Scientist: The target is a STAS/SEC14 domain-containing protein from Yaniella: MIDSLQLNDNLITIKVSGTVDRDDWQQVTDMVNEALEHHERVSVLADLTHLDSFTAGAVYEDTKLGIKNLGSLDHFDKIAVLTEQQWLERGAQVAEKLLPNVDVRVFDTAETQQAHRWVTNAS

The starting binder is a nanobody, numbered sequentially rather than by an antibody scheme: EVQLVESGGGLVQPGGSLRLSCVGSGRTTRYYGWGWYRQAPGQEPEFLARILSSRNTDYADSVKGRFTISRDLAKSTVYLQMDYLKPEDTAVYYCNARNKIFKEEAWGQGTQVTVSS

Structure prediction before any mutation:
Amino acid sequence: MIDSLQLNDNLITIKVSGTVDRDDWQQVTDMVNEALEHHERVSVLADLTHLDSFTAGAVYEDTKLGIKNLGSLDHFDKIAVLTEQQWLERGAQVAEKLLPNVDVRVFDTAETQQAHRWVTNAS
Amino acid sequence: EVQLVESGGGLVQPGGSLRLSCVGSGRTTRYYGWGWYRQAPGQEPEFLARILSSRNTDYADSVKGRFTISRDLAKSTVYLQMDYLKPEDTAVYYCNARNKIFKEEAWGQGTQVTVSS
């Protein structure tokens, strides 16, 4: 479930609190397409701090399929992922696996402002 | 795959109006942007207008204020209302659907618009 989804300039901010179904993914891909009409690349701030361990596996599989629908990962500039501290190492490993060659960083909730500053800083 | 079928072209006098229609069938939800282009003989295609699934619109300066793009989701149809037509608007008009993520486009067959006395 997507709790919030916003586009400001080239930054997509998304908060997730459960499984991401087909309609949810369509909203994300629509927003990526919207951003690409006016920008060469898109940045993402993904807030996963509300996921529990039961739903994390389902979100992982849904994300794998969703990434296939994003075509080339060349569309992305920076991706910041917010998660709880106990997931930082696993989140970083998953990000490398799902998003190879994308500039991805994982932050905990204490680092929310740092994550926003980093993801909005142009490459 | 999507198929696009244009209609509504024809002969019109200067100062007149036409409404073009583009009906999409098939996987219309694959495409995010729907637009109109035109091409006169011996010229490069010219972008005219686009409407996004968000309903945001973009217009070429050459047609701003005279052309209006709109969409009927229930009919999977995109319209181009053309007002105050001039002889230089004479061209074949093409409907286009695109997905920027996969760099994919679909085109209709074109409909002739002729503005002449």

Which site are we considering?

Colleague: A mostly helical surface, spanning target Q26 to H38 and D62 to S72, plus the loop from L73 to F76. All structures and outcomes here are computed predictions, not measurements.

Scientist: The first candidate is G33S/S53P, in CDR1 and CDR2. What happens?

Colleague: The starting design, our reference, has no reliable pose, so neither old residue has contacts to assign. The pair is expected to reduce affinity. Both mutations restrict backbone freedom, but the candidate also lacks a clear placement, leaving the loss unexplained.

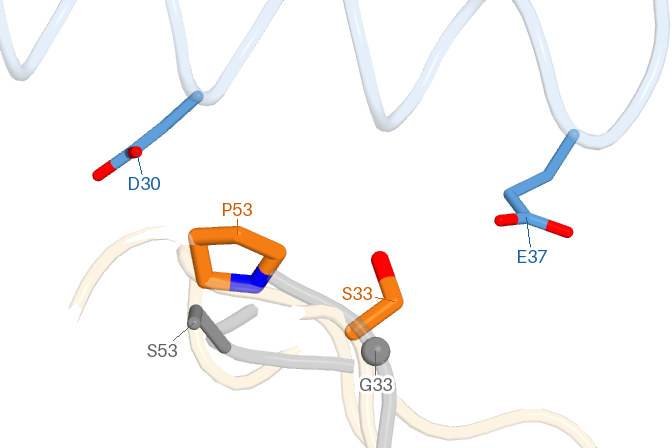
G33S/S53P with target D30 and E37, showing old side chains in gray, new ones in orange and target residues in blue. Throughout, dashed lines are the polar contacts of just the one model drawn; only those that persist from model to model count as bonds in the text.

Scientist: What about pairing S53P with K100L in CDR3?

Colleague: K100 has no defined partner either. This combination is also expected to reduce affinity. Leucine removes a positive charge, but without a settled pose I cannot say whether that matters.

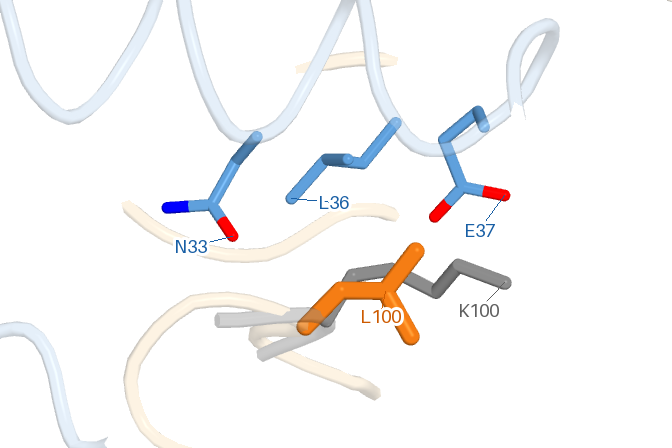
K100L with target N33, L36 and E37.

Scientist: And S54R/R98N, which adds an arginine to CDR2 and takes one from CDR3?

Colleague: Again, the original contacts are unknown. The exchange is expected to reduce affinity, and no trustworthy interface emerges to explain why.

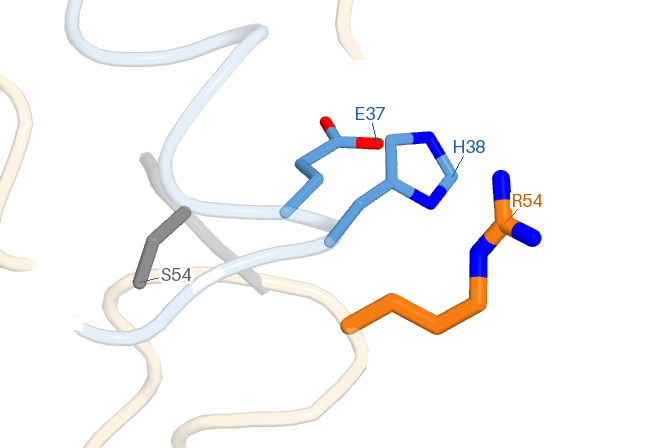
S54R with target E37 and H38, the old binder overlaid on the new pose.

Scientist: Suppose CDR3 takes K100I/I101F.

Colleague: Neither old side chain can be placed on the target. Reduced affinity is expected, so the starting design remains the reference. The pose stays uncertain, suggesting that extra hydrophobic bulk alone is insufficient.

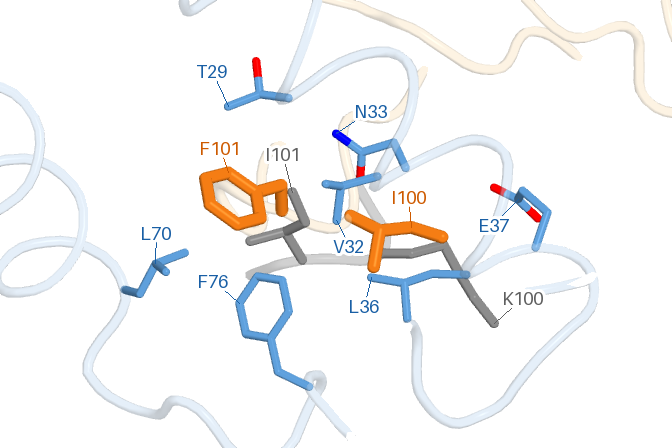
K100I/I101F with target V32, L36, E37 and F76.

Scientist: How does S53P/I101L fare?

Colleague: Starting from the same unplaced residues, it is expected to enhance affinity and becomes the reference. A pose now appears, with binder L101 nestled among target T29, V32, L36, L70 and F76, while P53 only grazes target D30. Leucine branches farther from the backbone than isoleucine and may fit this largely hydrophobic pocket better. Since S53P also appears in unfavorable candidates, leucine is the likelier contributor, though its effect is not isolated.

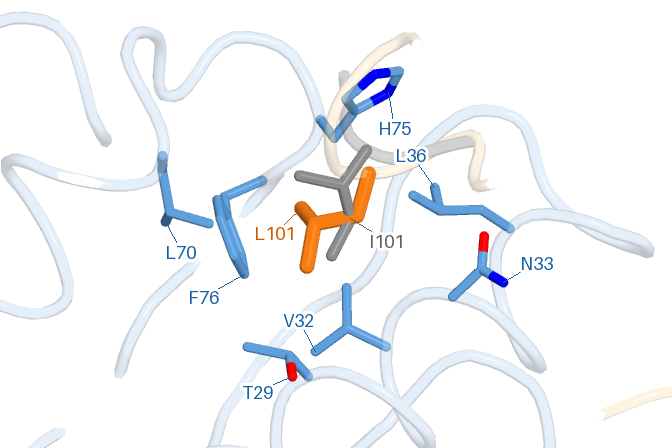
I101L with target T29, V32, L36, L70 and F76.

Scientist: What does L101Q/K103N do in CDR3?

Colleague: L101 occupies that pocket, while K103 hydrogen-bonds to target S72 and forms a salt bridge with D74. The mutations are expected to reduce affinity sharply, and the pose becomes unreliable. Burying a polar amide and losing a charge pair could both be costly.

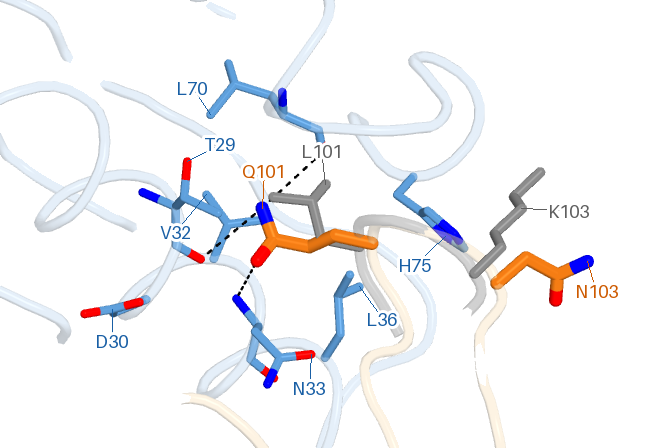
L101Q/K103N with target V32, L36, L70 and H75.

Scientist: Next is T29R/F102W, in CDR1 and CDR3.

Colleague: Binder T29 has no lasting contact, and F102 rests against target T29 and L70. This pair is expected to enhance affinity and is carried forward. In a shifted pose, R29 makes a backbone hydrogen bond with target Q26. W102 lies against target T63, G66 and L73, with a backbone hydrogen bond to N69.

Binder Y32 also gains contacts with target D30, N33 and E34, although binder R50 loses target E37 and binder L52 loses E34. The larger indole may cover the surface better, but either mutation could drive the rearrangement.

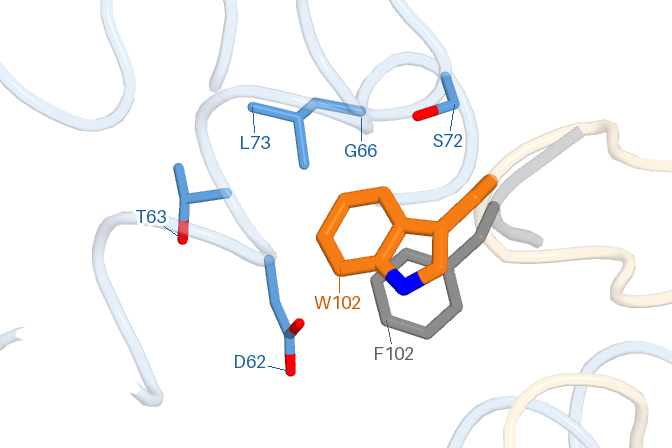
F102W with target T63, G66 and L73, the old binder overlaid on the new pose.

Scientist: From there, what about R30E/L101S?

Colleague: R30, in CDR1, brushes target D62 and L65. L101 contacts target T29, V32 and F76, with a backbone hydrogen bond to N33. A large reduction in affinity is expected, and no dependable pose remains. Serine probably underfills the pocket, while glutamate may repel target D62.

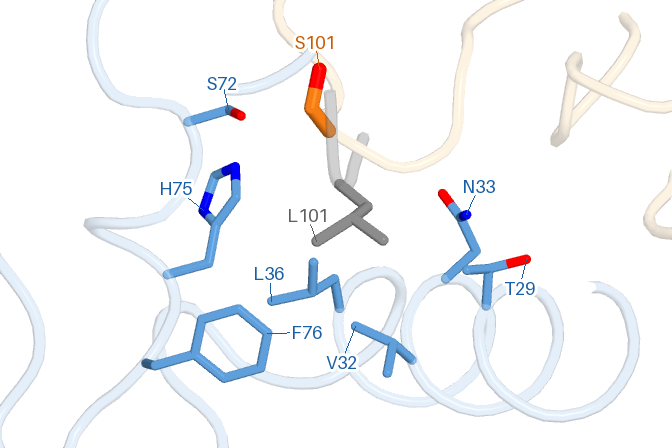
L101S with target T29, V32, N33 and F76, the candidate overlaid on the reference pose.

Scientist: And R55G/K100L?

Colleague: R55, in CDR2, has no consistent partner. K100 lies along target L36 and E37, hydrogen-bonds to the L36 backbone and makes a backbone hydrogen bond with N33. The candidate is expected to reduce affinity greatly and cannot be placed with confidence. Removing positive charges near an acidic surface may hurt, as may glycine's flexibility.

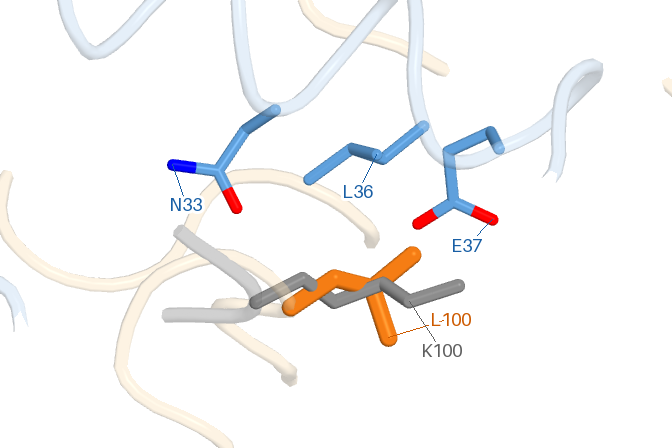
K100L with target N33, L36 and E37.

Scientist: What if K100L comes with G33S instead?

Colleague: Binder G33 makes no persistent contact, and K100 has those just described. Here too, affinity is expected to be much reduced. L100 keeps the packing and the bond to target N33, but loses the bond to the L36 backbone. S33 gains a hydrogen bond to target E37, while binder W102 loses target L73. Lysine's polar tip may therefore matter, though serine could share the blame.

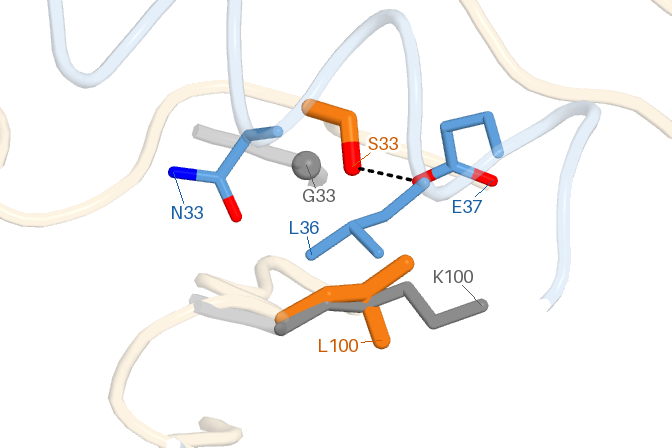
G33S/K100L with target N33, L36 and E37.

Scientist: How about R98E/L101F, both in CDR3?

Colleague: R98 forms a salt bridge with target E37, and L101 sits in the pocket. Replacing them is expected to reduce affinity substantially. The pose shifts, E98 lies near the like-charged E37, and binder R29 loses its bond to target Q26. F101 still occupies the pocket and reaches target L70 and L73. Repulsion is a plausible cause, but the ring's bulk may contribute.

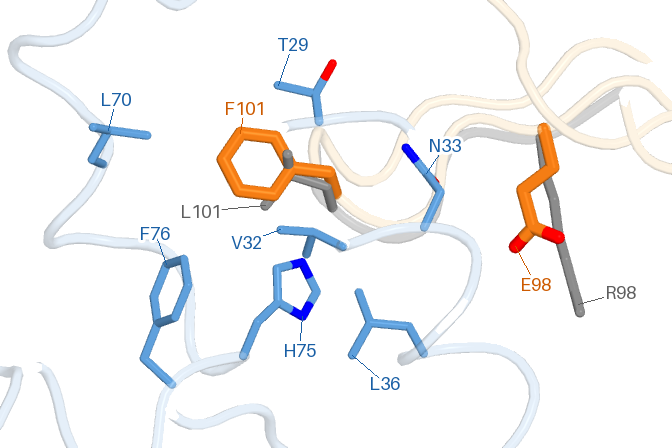
R98E/L101F with target T29, V32, L70 and F76.

Scientist: What follows from R27A/W102H?

Colleague: R27, in CDR1, only skims target D62, whereas W102 covers target T63, G66 and L73. The expected result is markedly reduced affinity. A27 has no stable contact, and H102 meets target G71 instead. As the binder shifts, CDR2 gains contacts, but R29 and Y32 lose their hydrogen bonds to target Q26 and E34. Histidine may be too small and polar to replace the indole.

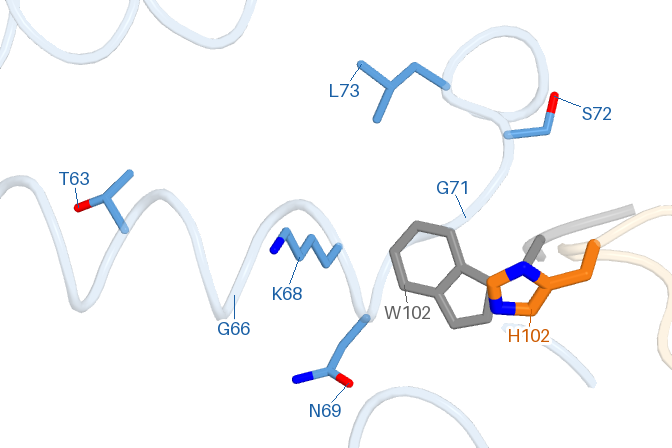
W102H with target T63, G66, G71 and L73.

Scientist: Consider L52F/K100Y.

Colleague: L52, in CDR2, leans on target E37, which binder K100 also touches. These mutations are expected to reduce affinity severely, leaving no convincing pose. The rings may crowd the same stretch of helix, and tyrosine lacks lysine's charge.

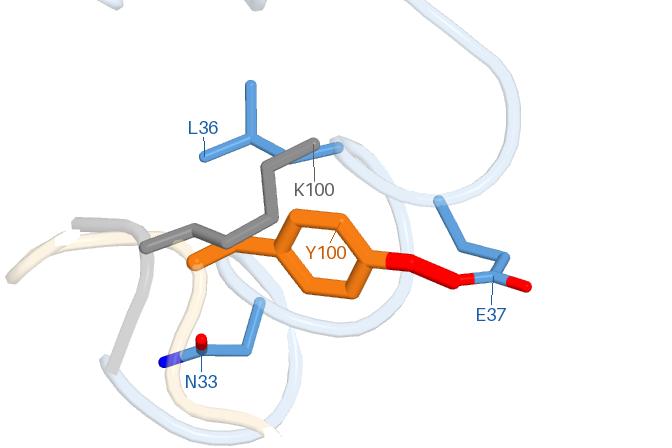
K100Y with target N33, L36 and E37.

Scientist: What about Y32V/N99Q, in CDR1 and CDR3?

Colleague: Y32 lies across target D30, N33 and E34, hydrogen-bonding to E34, while binder N99 hydrogen-bonds to target N33. A steep reduction in affinity is expected, with the placement becoming uncertain. Valine lacks tyrosine's reach and polar tip, and glutamine's extra length may misplace its amide.

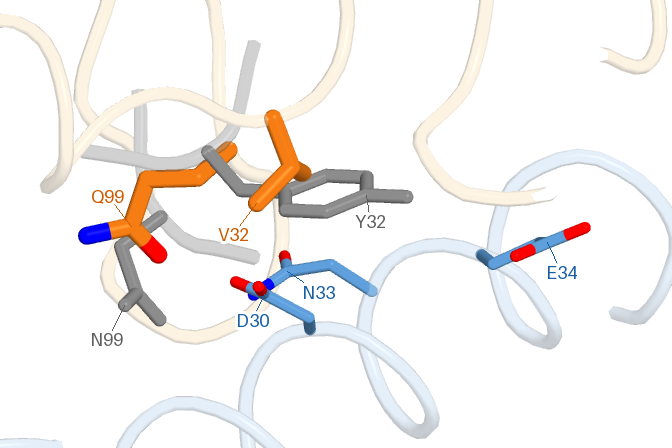
Y32V/N99Q with target D30, N33 and E34.

Scientist: And K100R/L101V?

Colleague: K100 runs along target L36 and E37, with L101 in the neighboring pocket. The pair is expected to reduce affinity, so the reference stands. R100 keeps the hydrogen bonds but loses packing against target E37, and V101 still reaches target T29 and V32. The pose shifts, moving binder W102 from target T63 and G66 toward N69 and G71. Shape apparently matters even when charge and hydrophobic character are preserved.

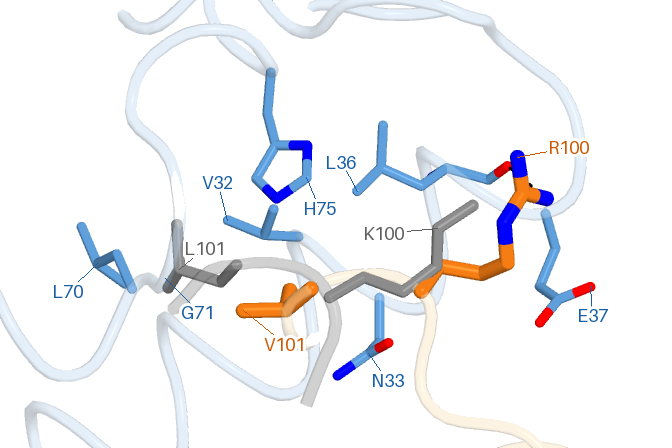
K100R/L101V with target V32, N33, L36, E37 and L70.

Scientist: What happens with Y32K/N56R?

Colleague: Y32 spans target D30, N33 and E34, and both it and CDR2's N56 hydrogen-bond to E34. This candidate is expected to enhance affinity and becomes the reference. K32 forms a salt bridge with target D30 and hydrogen-bonds to Q26 and T29, while R56 rests against target H38.

Binder R50 regains its salt bridge to target E37, and L52 and P53 pack against target E34 and D30. However, binder R29 loses its bond to target Q26, and L101 loses contact with target T29. Added positive charge probably suits this acidic helix, though the mutations' contributions cannot be separated.

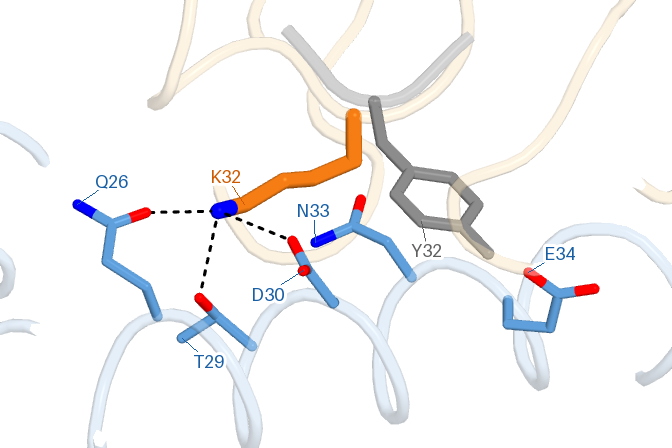
Y32K with target Q26, T29, D30, N33 and E34.

Scientist: How does R56I/K103Q compare?

Colleague: R56 touches target H38. K103 pairs with target D74, hydrogen-bonds to the S72 backbone and lies against H75. The change is expected to reduce affinity strongly, and the pose is no longer well defined. Losing both positive charges, including the partner for D74, is a likely reason.

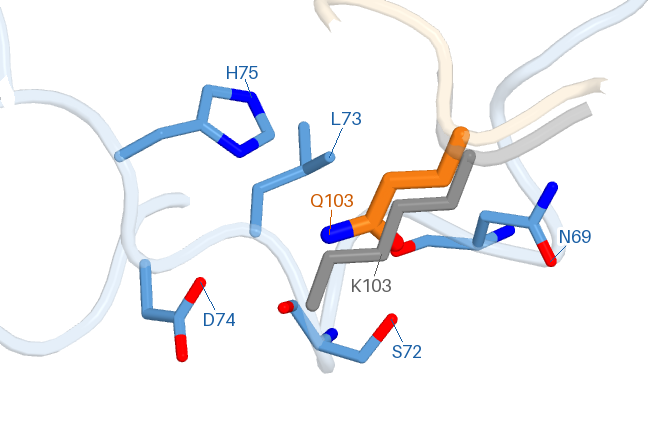
K103Q with target S72, D74 and H75, the candidate overlaid on the reference pose.

Scientist: Which design is best overall?

Colleague: The one carrying T29R/Y32K/S53P/N56R/I101L/F102W. Together these mutations are expected to enhance affinity greatly over the start, with moderate confidence in the modelled interface. Its sequence is: EVQLVESGGGLVQPGGSLRLSCVGSGRTRRYKGWGWYRQAPGQEPEFLARILPSRRTDYADSVKGRFTISRDLAKSTVYLQMDYLKPEDTAVYYCNARNKLWKEEAWGQGTQVTVSS

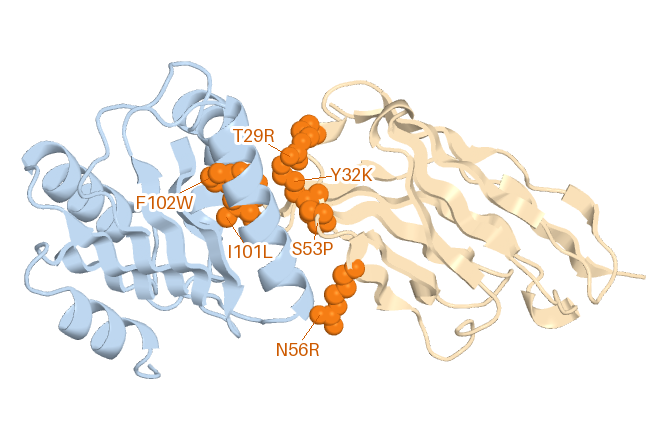
The whole final complex, with the target pale blue, the binder pale orange and side chains that differ from the start as orange spheres.

Scientist: So what does this target want from a binder?

Colleague: The predictions favor a hydrophobic CDR3 center surrounded by positive charge. At the center, leucine at 101 fits against target V32 and F76, and tryptophan at 102 covers target T63, G66 and L73. Lysines flank them, with K100 along target L36 and E37 and K103 paired with target D74.

Around that center, long basic side chains meet the target's acids: binder R29 and K32 reach D30, binder R30 reaches D62, and binder R50 and R98 reach E37. In CDR2, L52, P53 and R56 add packing along the target helix from D30 to H38.

The predictions disfavor polar residues at binder position 101, histidine at 102, acids at 30 or 98, and replacing either flanking lysine. Extra hydrophobic bulk is no dependable substitute for fit. Because the mutations come in pairs, each single-position preference remains an inference.